The target is a winged helix-turn-helix domain-containing protein from Betaproteobacteria.

Target sequence: MTHRAAHRRVASPGTSHPNSAAAQRARVLAWLHERPLSTIDAREQIAVMHPAARVMELRHAGHAIITVRSREVATDGTEHNVAKYALVRSARRPK

Starting minibinder sequence: MTDKEKLIEFLEFLLKIKNEDMSEETRKNLKELAKELIDIGNNLLSEFSKDSAKFRKEYPDFAKVYSMMIDGEDYDIEELLEKLKQ

The two are predicted to dock like this:
Amino acid sequence: MTHRAAHRRVASPGTSHPNSAAAQRARVLAWLHERPLSTIDAREQIAVMHPAARVMELRHAGHAIITVRSREVATDGTEHNVAKYALVRSARRPK
Amino acid sequence: MTDKEKLIEFLEFLLKIKNEDMSEETRKNLKELAKELIDIGNNLLSEFSKDSAKFRKEYPDFAKVYSMMIDGEDYDIEELLEKLKQ
Repeated sequence: MTHRAAHRRVASPGTSHPNSAAAQRARVLAWLHERPLSTIDAREQIAVMHPAARVMELRHAGHAIITVRSREVATDGTEHNVAKYALVRSARRPK
Repeated sequence: MTDKEKLIEFLEFLLKIKNEDMSEETRKNLKELAKELIDIGNNLLSEFSKDSAKFRKEYPDFAKVYSMMIDGEDYDIEELLEKLKQ
């Protein structure tokens, strides 16, 4: 039996832990069911540093989420464009 | 309520998200209106045989609001409202 070099892959075990992308999406979605989510609240309240990526993934799962942008002034006086996200329709699930 | 009036009300709800906190009742009403607008857009796309370019050409303002909900486009809310209220 001759080579097919490097074709046997060892399956990498998936590990779930508190800040995985899946865990972050769950926290974002739970928040959005109750109220809009700002980028600041995502970072400070639910430990999601990059909510835009999580929201994009939730949109791909079928959730209708609106992005509204505003200019906000940080504590050091600088202006930033910050996003707020609002869930307007949950994805349909066949279960 | 006409489809144009529904778009205006929806965009006014979005301004509330931008500028202030929204009451639970107002958020519920926003979700109900959004569902209605999405259903209308899905029906229109079905009538156009899923030709989204034709949908956007025939109903440009509606299609922008639809894409804000479905695709996450962040069109200028105040600009859209100004056009619709002319």

All structures and binding outcomes described here are computational predictions, not measurements.

The first design carries Leu14→Phe in binder helix 1 and ranks far lower than the starting sequence, which serves as the reference until a design outranks it. Leu14 rests against target Ile66, whereas the Phe variant cannot be placed reliably on the target. The aromatic ring may be too bulky for this hydrophobic contact.

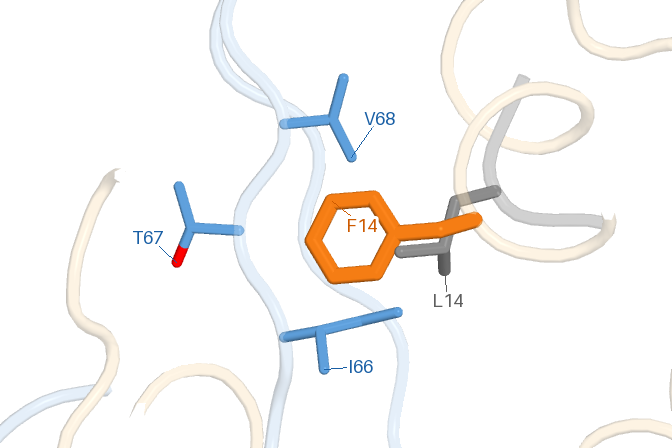
Leu14→Phe beside target Ile66, Thr67 and Val68, with the old side chain in gray, the new one in orange and target residues in blue. In every panel, a dashed line is a polar contact in that particular model; the discussion ignores those that don't recur across predictions.

With Lys31→Tyr in helix 2, predicted binding is much weaker. Lys31 lies against target Val88, and no dependable binding mode emerges with Tyr. A rigid ring probably fits poorly where a flexible chain lay.

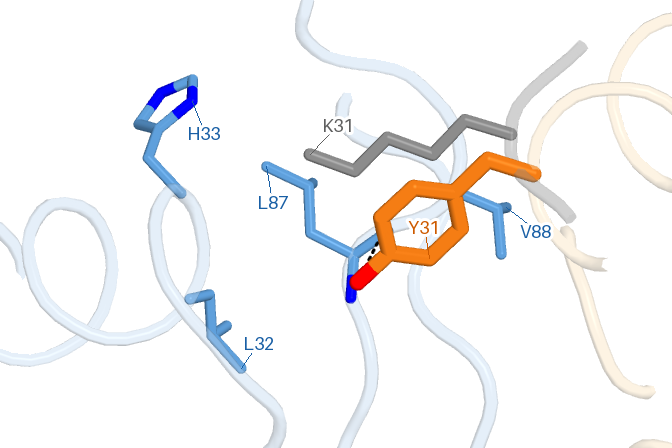
Lys31→Tyr near target Leu32, His33, Leu87 and Val88.

Met68→Ala in helix 4 is computed to be highly unfavorable. Met68 only grazes target Ile65 and Ile66, yet shortening it leaves the complex uncertain. These contacts do not explain so large an effect, though Met68 may support the binder's own fold.

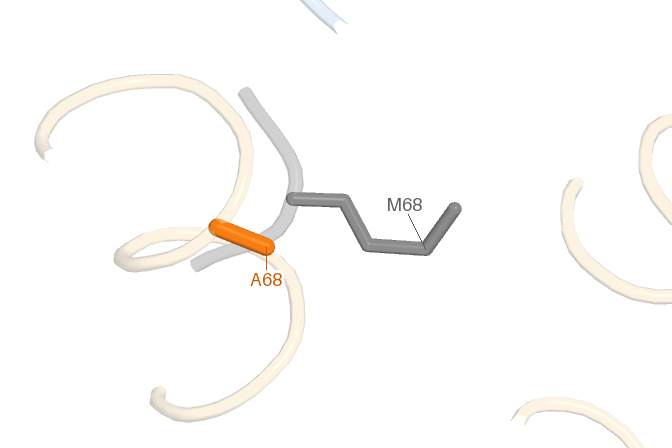
Met68→Ala, with no target residue near enough to be drawn.

The loop change Asp74→Glu ranks higher and becomes the new reference. Glu keeps the salt bridge that Asp makes with target Arg69 and adds packing against target Thr67. Its extra methylene plausibly supplies reach and contact surface while preserving the negative charge.

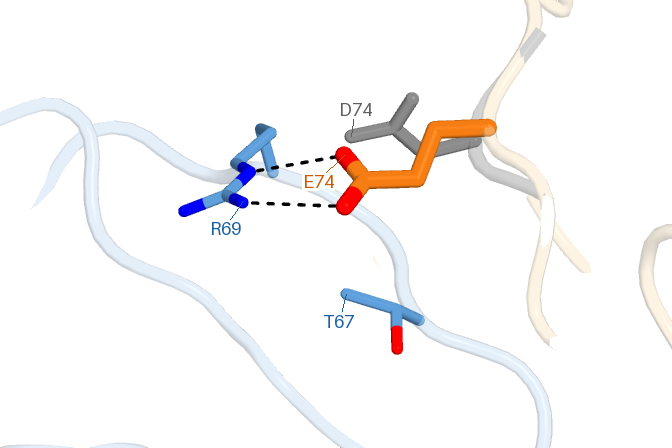
Asp74→Glu with target Thr67 and Arg69.

Lys18→Glu in helix 1 is predicted to bind worse than this reference and is dropped. Lys18 contacts target Arg69 and Ser70, while Glu instead meets target Val68 and hydrogen-bonds through its backbone to target Lys84. An acid might seem suited to these basic neighbors, but it forms no salt bridge with them.

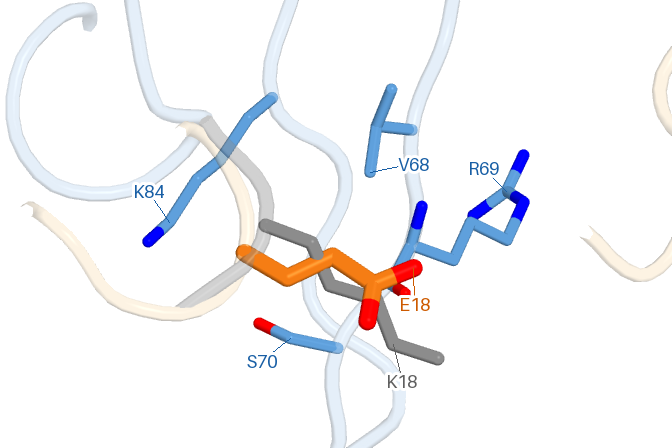
Lys18→Glu among target Val68, Arg69, Ser70 and Lys84.

Lys31→Gly ranks lower. Packing against target Val88 nearly vanishes, and binder Arg27 loses its contacts with target His33 and Glu34. A new salt bridge between binder Asp39 and target Arg89 apparently does not compensate. Glycine may also loosen helix 2.

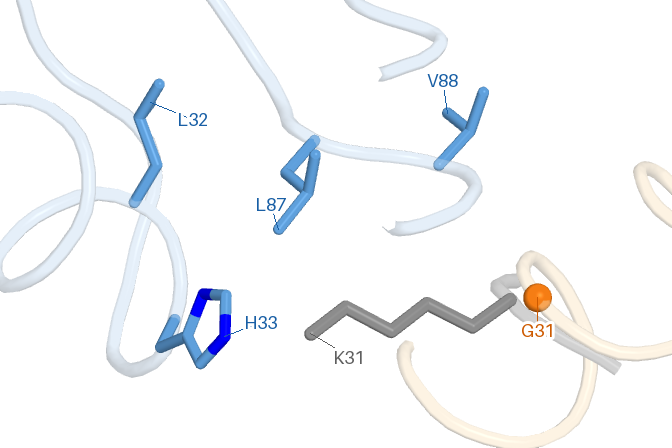
Lys31→Gly beside target Leu32, His33, Leu87 and Val88.

For Met69→Phe in helix 4, predicted binding is far weaker. Met69 forms a backbone-to-backbone hydrogen bond with target Ile65 and nestles against target Ile66 and Val88. With Phe the binder has no well-defined position, suggesting that the site cannot accommodate a broad ring even though it is hydrophobic.

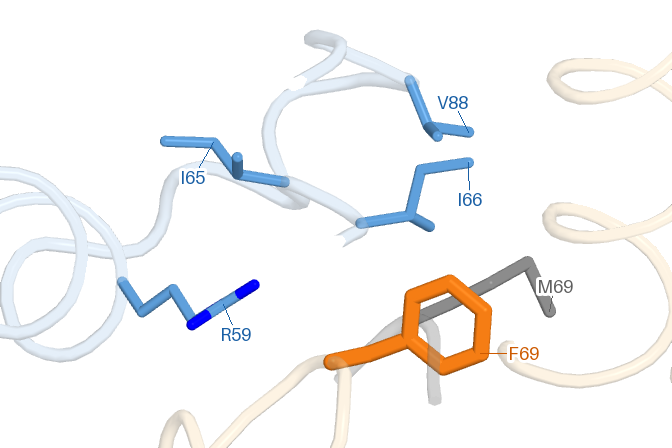
Met69→Phe with target Arg59, Ile65, Ile66 and Val88.

Met22→Phe, in the loop after helix 1, is computed to be favorable and joins Glu74 in the reference. Met touches only target Pro36, whereas Phe also reaches target Lys84. Binder Leu14 gains contact with target Val68, and binder Glu20 with target Lys84. In exchange, binder Ile17 and Arg27 lose hydrogen bonds to target Lys84 and His33, respectively, and binder Lys18 leaves target Ser70. The proline ring and the lysine's hydrocarbon stem likely offer a good surface for an aromatic side chain.

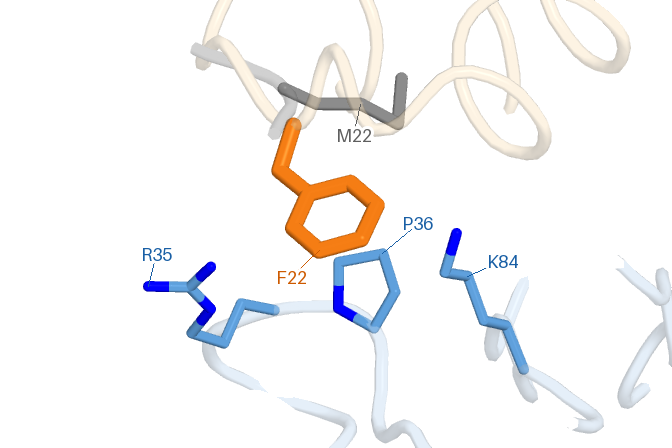
Met22→Phe near target Arg35, Pro36 and Lys84.

Lys31→Arg leaves the ranking essentially unchanged, so Lys stays. Arg preserves the contact with target Val88 and adds hydrogen bonds to the target backbone at Leu32, His33 and Leu87. Taken with the Tyr and Gly results, this suggests that a long, flexible side chain matters more here than additional polar contacts.

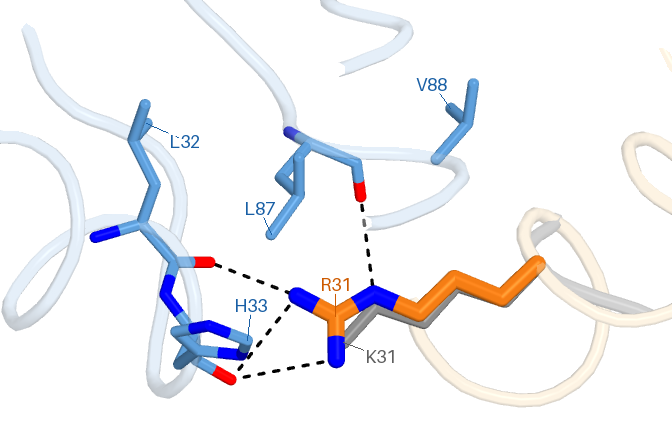
Lys31→Arg with target Leu32, His33, Leu87 and Val88.

Asp71→Gln in helix 4 ranks about level with the reference and is not retained. Both side chains merely brush target Arg59, so the charge at this peripheral position seems to matter little.

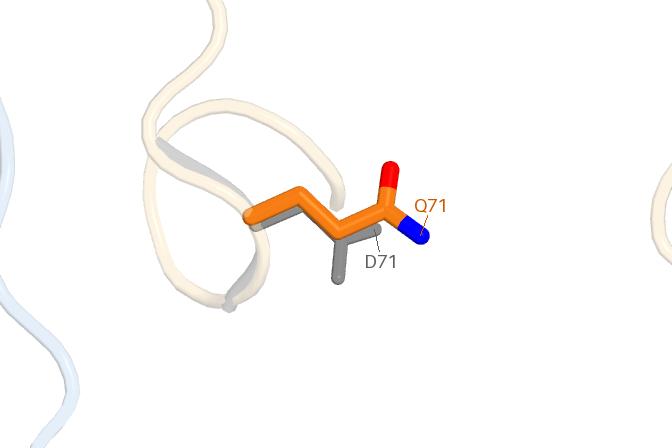
Asp71→Gln, with no target residue within drawing range.

The design with Ile17→Trp in helix 1 is predicted to bind worse. Ile17 contacts target Pro36, and Trp extends this to target Val68, Lys84, Tyr85 and Ala86. Binder Arg27 also regains its hydrogen bond to target His33, and binder Glu20 no longer sits near the like-charged target Glu72. However, binder Leu14 separates from target Val68, and the backbone of binder Lys18 loses a hydrogen bond to target Lys84. The large indole may gain its contacts at the expense of more useful ones nearby.

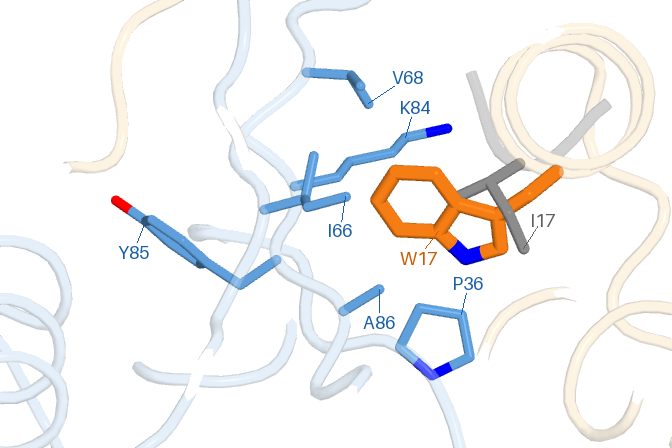
Ile17→Trp among target Pro36, Ile66, Val68, Lys84, Tyr85 and Ala86.

Ile38→Pro in helix 2 ranks far lower. Ile38 leans on target Arg89, and the variant yields no trustworthy complex. Proline lacks the backbone amide hydrogen that a helix needs, so it probably distorts this binding helix.

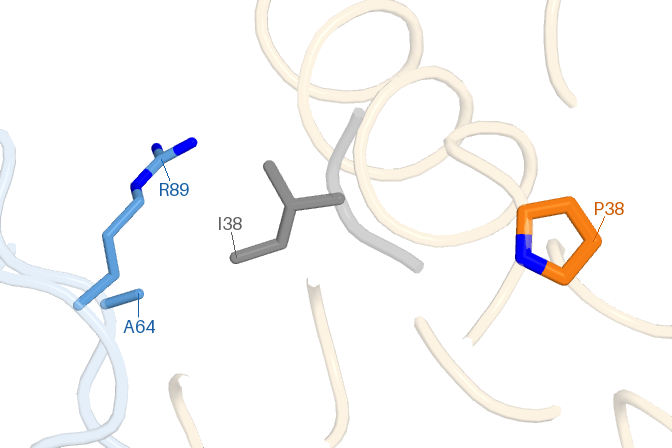
Ile38→Pro, laid onto the reference pose, near target Ala64 and Arg89.

Predicted binding is much weaker with the loop change Glu74→Trp. Glu74 lies against target Thr67 and Arg69 and pairs with the arginine's charge, while the Trp variant has no reliable placement. Loss of the salt bridge, which both Asp and Glu provide, is a likely cause, and added bulk may contribute.

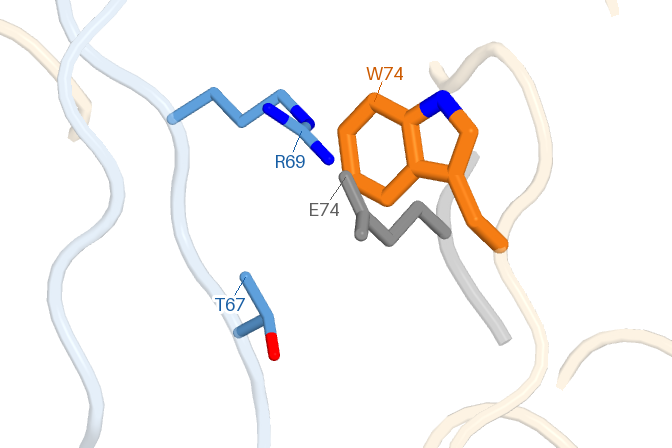
Glu74→Trp beside target Thr67 and Arg69.

The combination Glu20→Gly/Lys50→Gly/Ser52→Arg/Met69→Ile ranks higher, and all four changes enter the reference. In the loop after helix 1, Gly20 gives up packing and a salt bridge with target Lys84 but removes a negative charge close to target Glu72. Binder positions 50, in a loop, and 52, in helix 3, make no persistent target contact before or after. Ile69 stays against target Ile66 but lacks the methionine's contact with target Val88 and backbone hydrogen bond with target Ile65. Binder Ile17 also leaves target Pro36. Relief of charge repulsion or a better fit at position 69 could be responsible, but no single change can be credited.

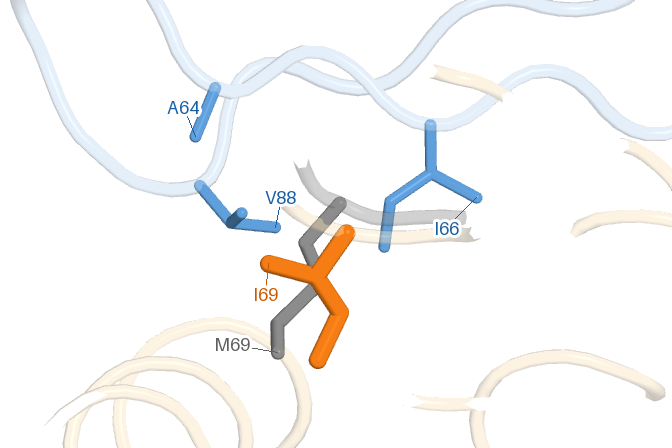
Met69→Ile with target Ala64, Ile66 and Val88.

Against this reference, Phe10→Asn in helix 1 is computed to be strongly unfavorable. Phe10 covers target Ile66, whereas Asn makes no lasting target contact, and binder Leu14 loses target Val68 as well. A small polar amide appears unable to replace the ring in this hydrophobic cluster.

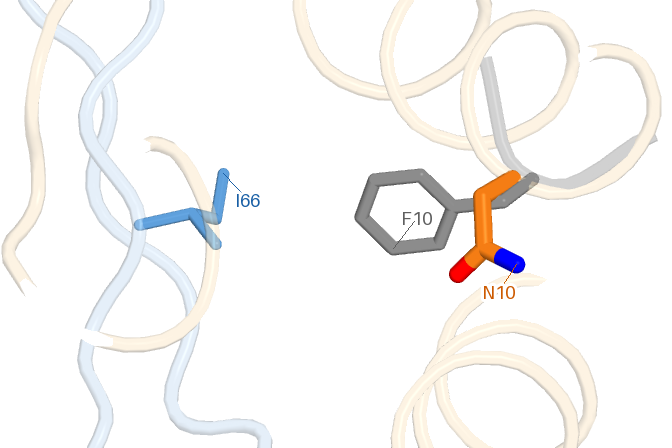
Phe10→Asn next to target Ile66.

Lys31→Arg, applied to the updated reference, ranks about the same and is not adopted. Like Lys, Arg rests on target Val88, and it adds hydrogen bonds to the backbone of target Leu32 and Leu87. These again bring no evident predicted benefit.

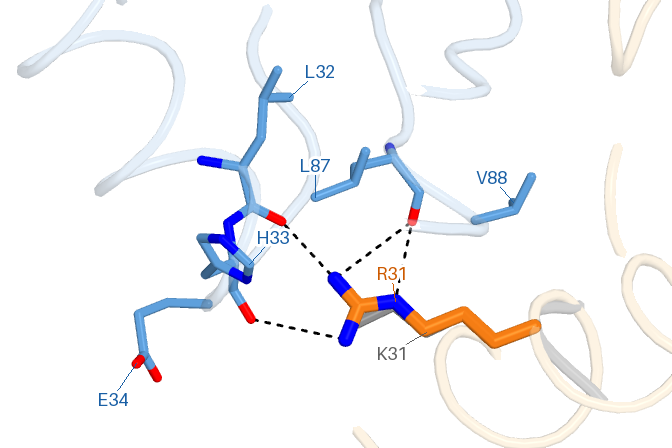
Lys31→Arg near target Leu32, His33, Glu34, Leu87 and Val88.

Leu14→Val/Lys18→Asp/Ile38→Lys/Gly72→Gln is predicted to bind far worse. In the reference, Leu14 contacts target Ile66 and Val68, and Lys18 runs along target Val68, Arg69 and Ser70 while its backbone bonds to target Lys84. Ile38 meets target Arg89, and the loop residue Gly72 skims target Arg59, Ile65 and Thr67. The variant's position on the target is unresolved. Shorter side chains on helix 1 could lose packing, and Lys38 could repel target Arg89, but the individual effects cannot be separated.

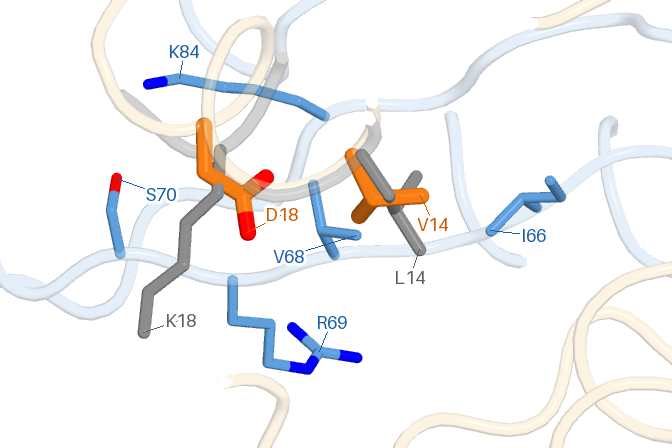
Lys18→Asp and Leu14→Val, laid onto the reference pose, with target Ile66, Val68, Arg69, Ser70 and Lys84.

Phe22→Met/Tyr66→Phe/Ile69→Met/Glu74→Asp ranks far below the reference. Met22 keeps target Pro36 but loses target Lys84, and Asp74 keeps the salt bridge to target Arg69 but loses target Thr67. Binder position 66, in helix 4, has no stable target contact with either ring. Met69 recovers its contacts with target Ile65 and Val88, and binder Ile17 those with target Pro36 and Lys84, while binder Lys18 leaves target Arg69. The result is consistent with undoing two individually favorable changes, at 22 and 74, although the other two may contribute.

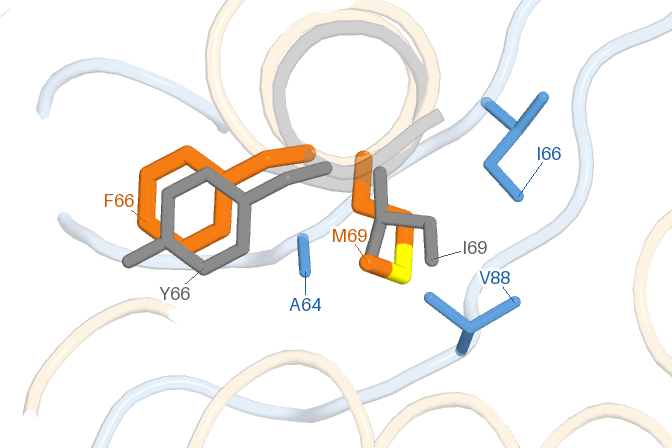
Ile69→Met and Tyr66→Phe with target Ala64, Ile66 and Val88.

The best design overall carries Glu20→Gly/Met22→Phe/Lys50→Gly/Ser52→Arg/Met69→Ile/Asp74→Glu. It ranks far higher than the start, and its interface is predicted with confidence.

Final sequence: MTDKEKLIEFLEFLLKIKNGDFSEETRKNLKELAKELIDIGNNLLSEFSGDRAKFRKEYPDFAKVYSMIIDGEEYDIEELLEKLKQ

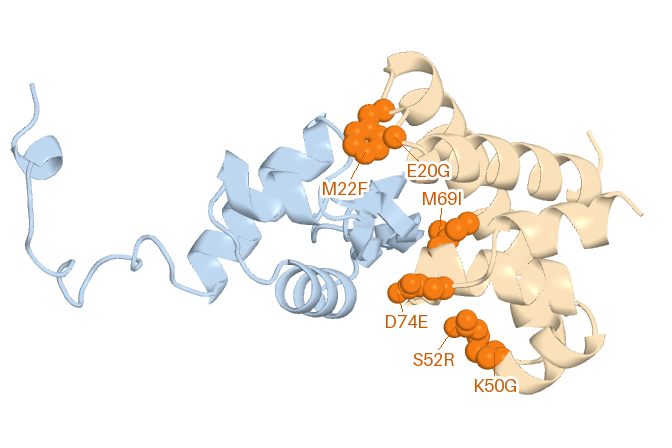
The final complex, with the target in pale blue, the binder in pale orange and side chains that differ from the start as orange spheres.

The predictions favor a binder that covers the hydrophobic strand residues of this target. Binder Phe10, Leu14 and Ile69 gather on target Ile66, binder Leu14 and Ile77 on target Val68, and binder Leu30, Lys31 and Ala34 on target Val88. Aliphatic side chains suit positions 14 and 69, and position 31 does best with a long, flexible Lys or Arg.

Around this center, the favored binder residues are an aromatic Phe22 against target Pro36 and Lys84, Lys18 along target Val68 to Ser70, and an acid at 74, preferably Glu, paired with target Arg69. Binder Arg27 holds target Glu34 to Pro36, and binder Ile38 rests on target Arg89.

The predictions disfavor the aromatic replacements tried at binder positions 14, 17, 31, 69 and 74, as well as Asn at 10, Glu at 18, Gly at 31, Pro at 38 and Ala at 68. Additional contacts alone do not ensure stronger predicted binding: the favorable single changes are modest extensions of packing from the binder's loops that keep the side chain's existing partner on the target.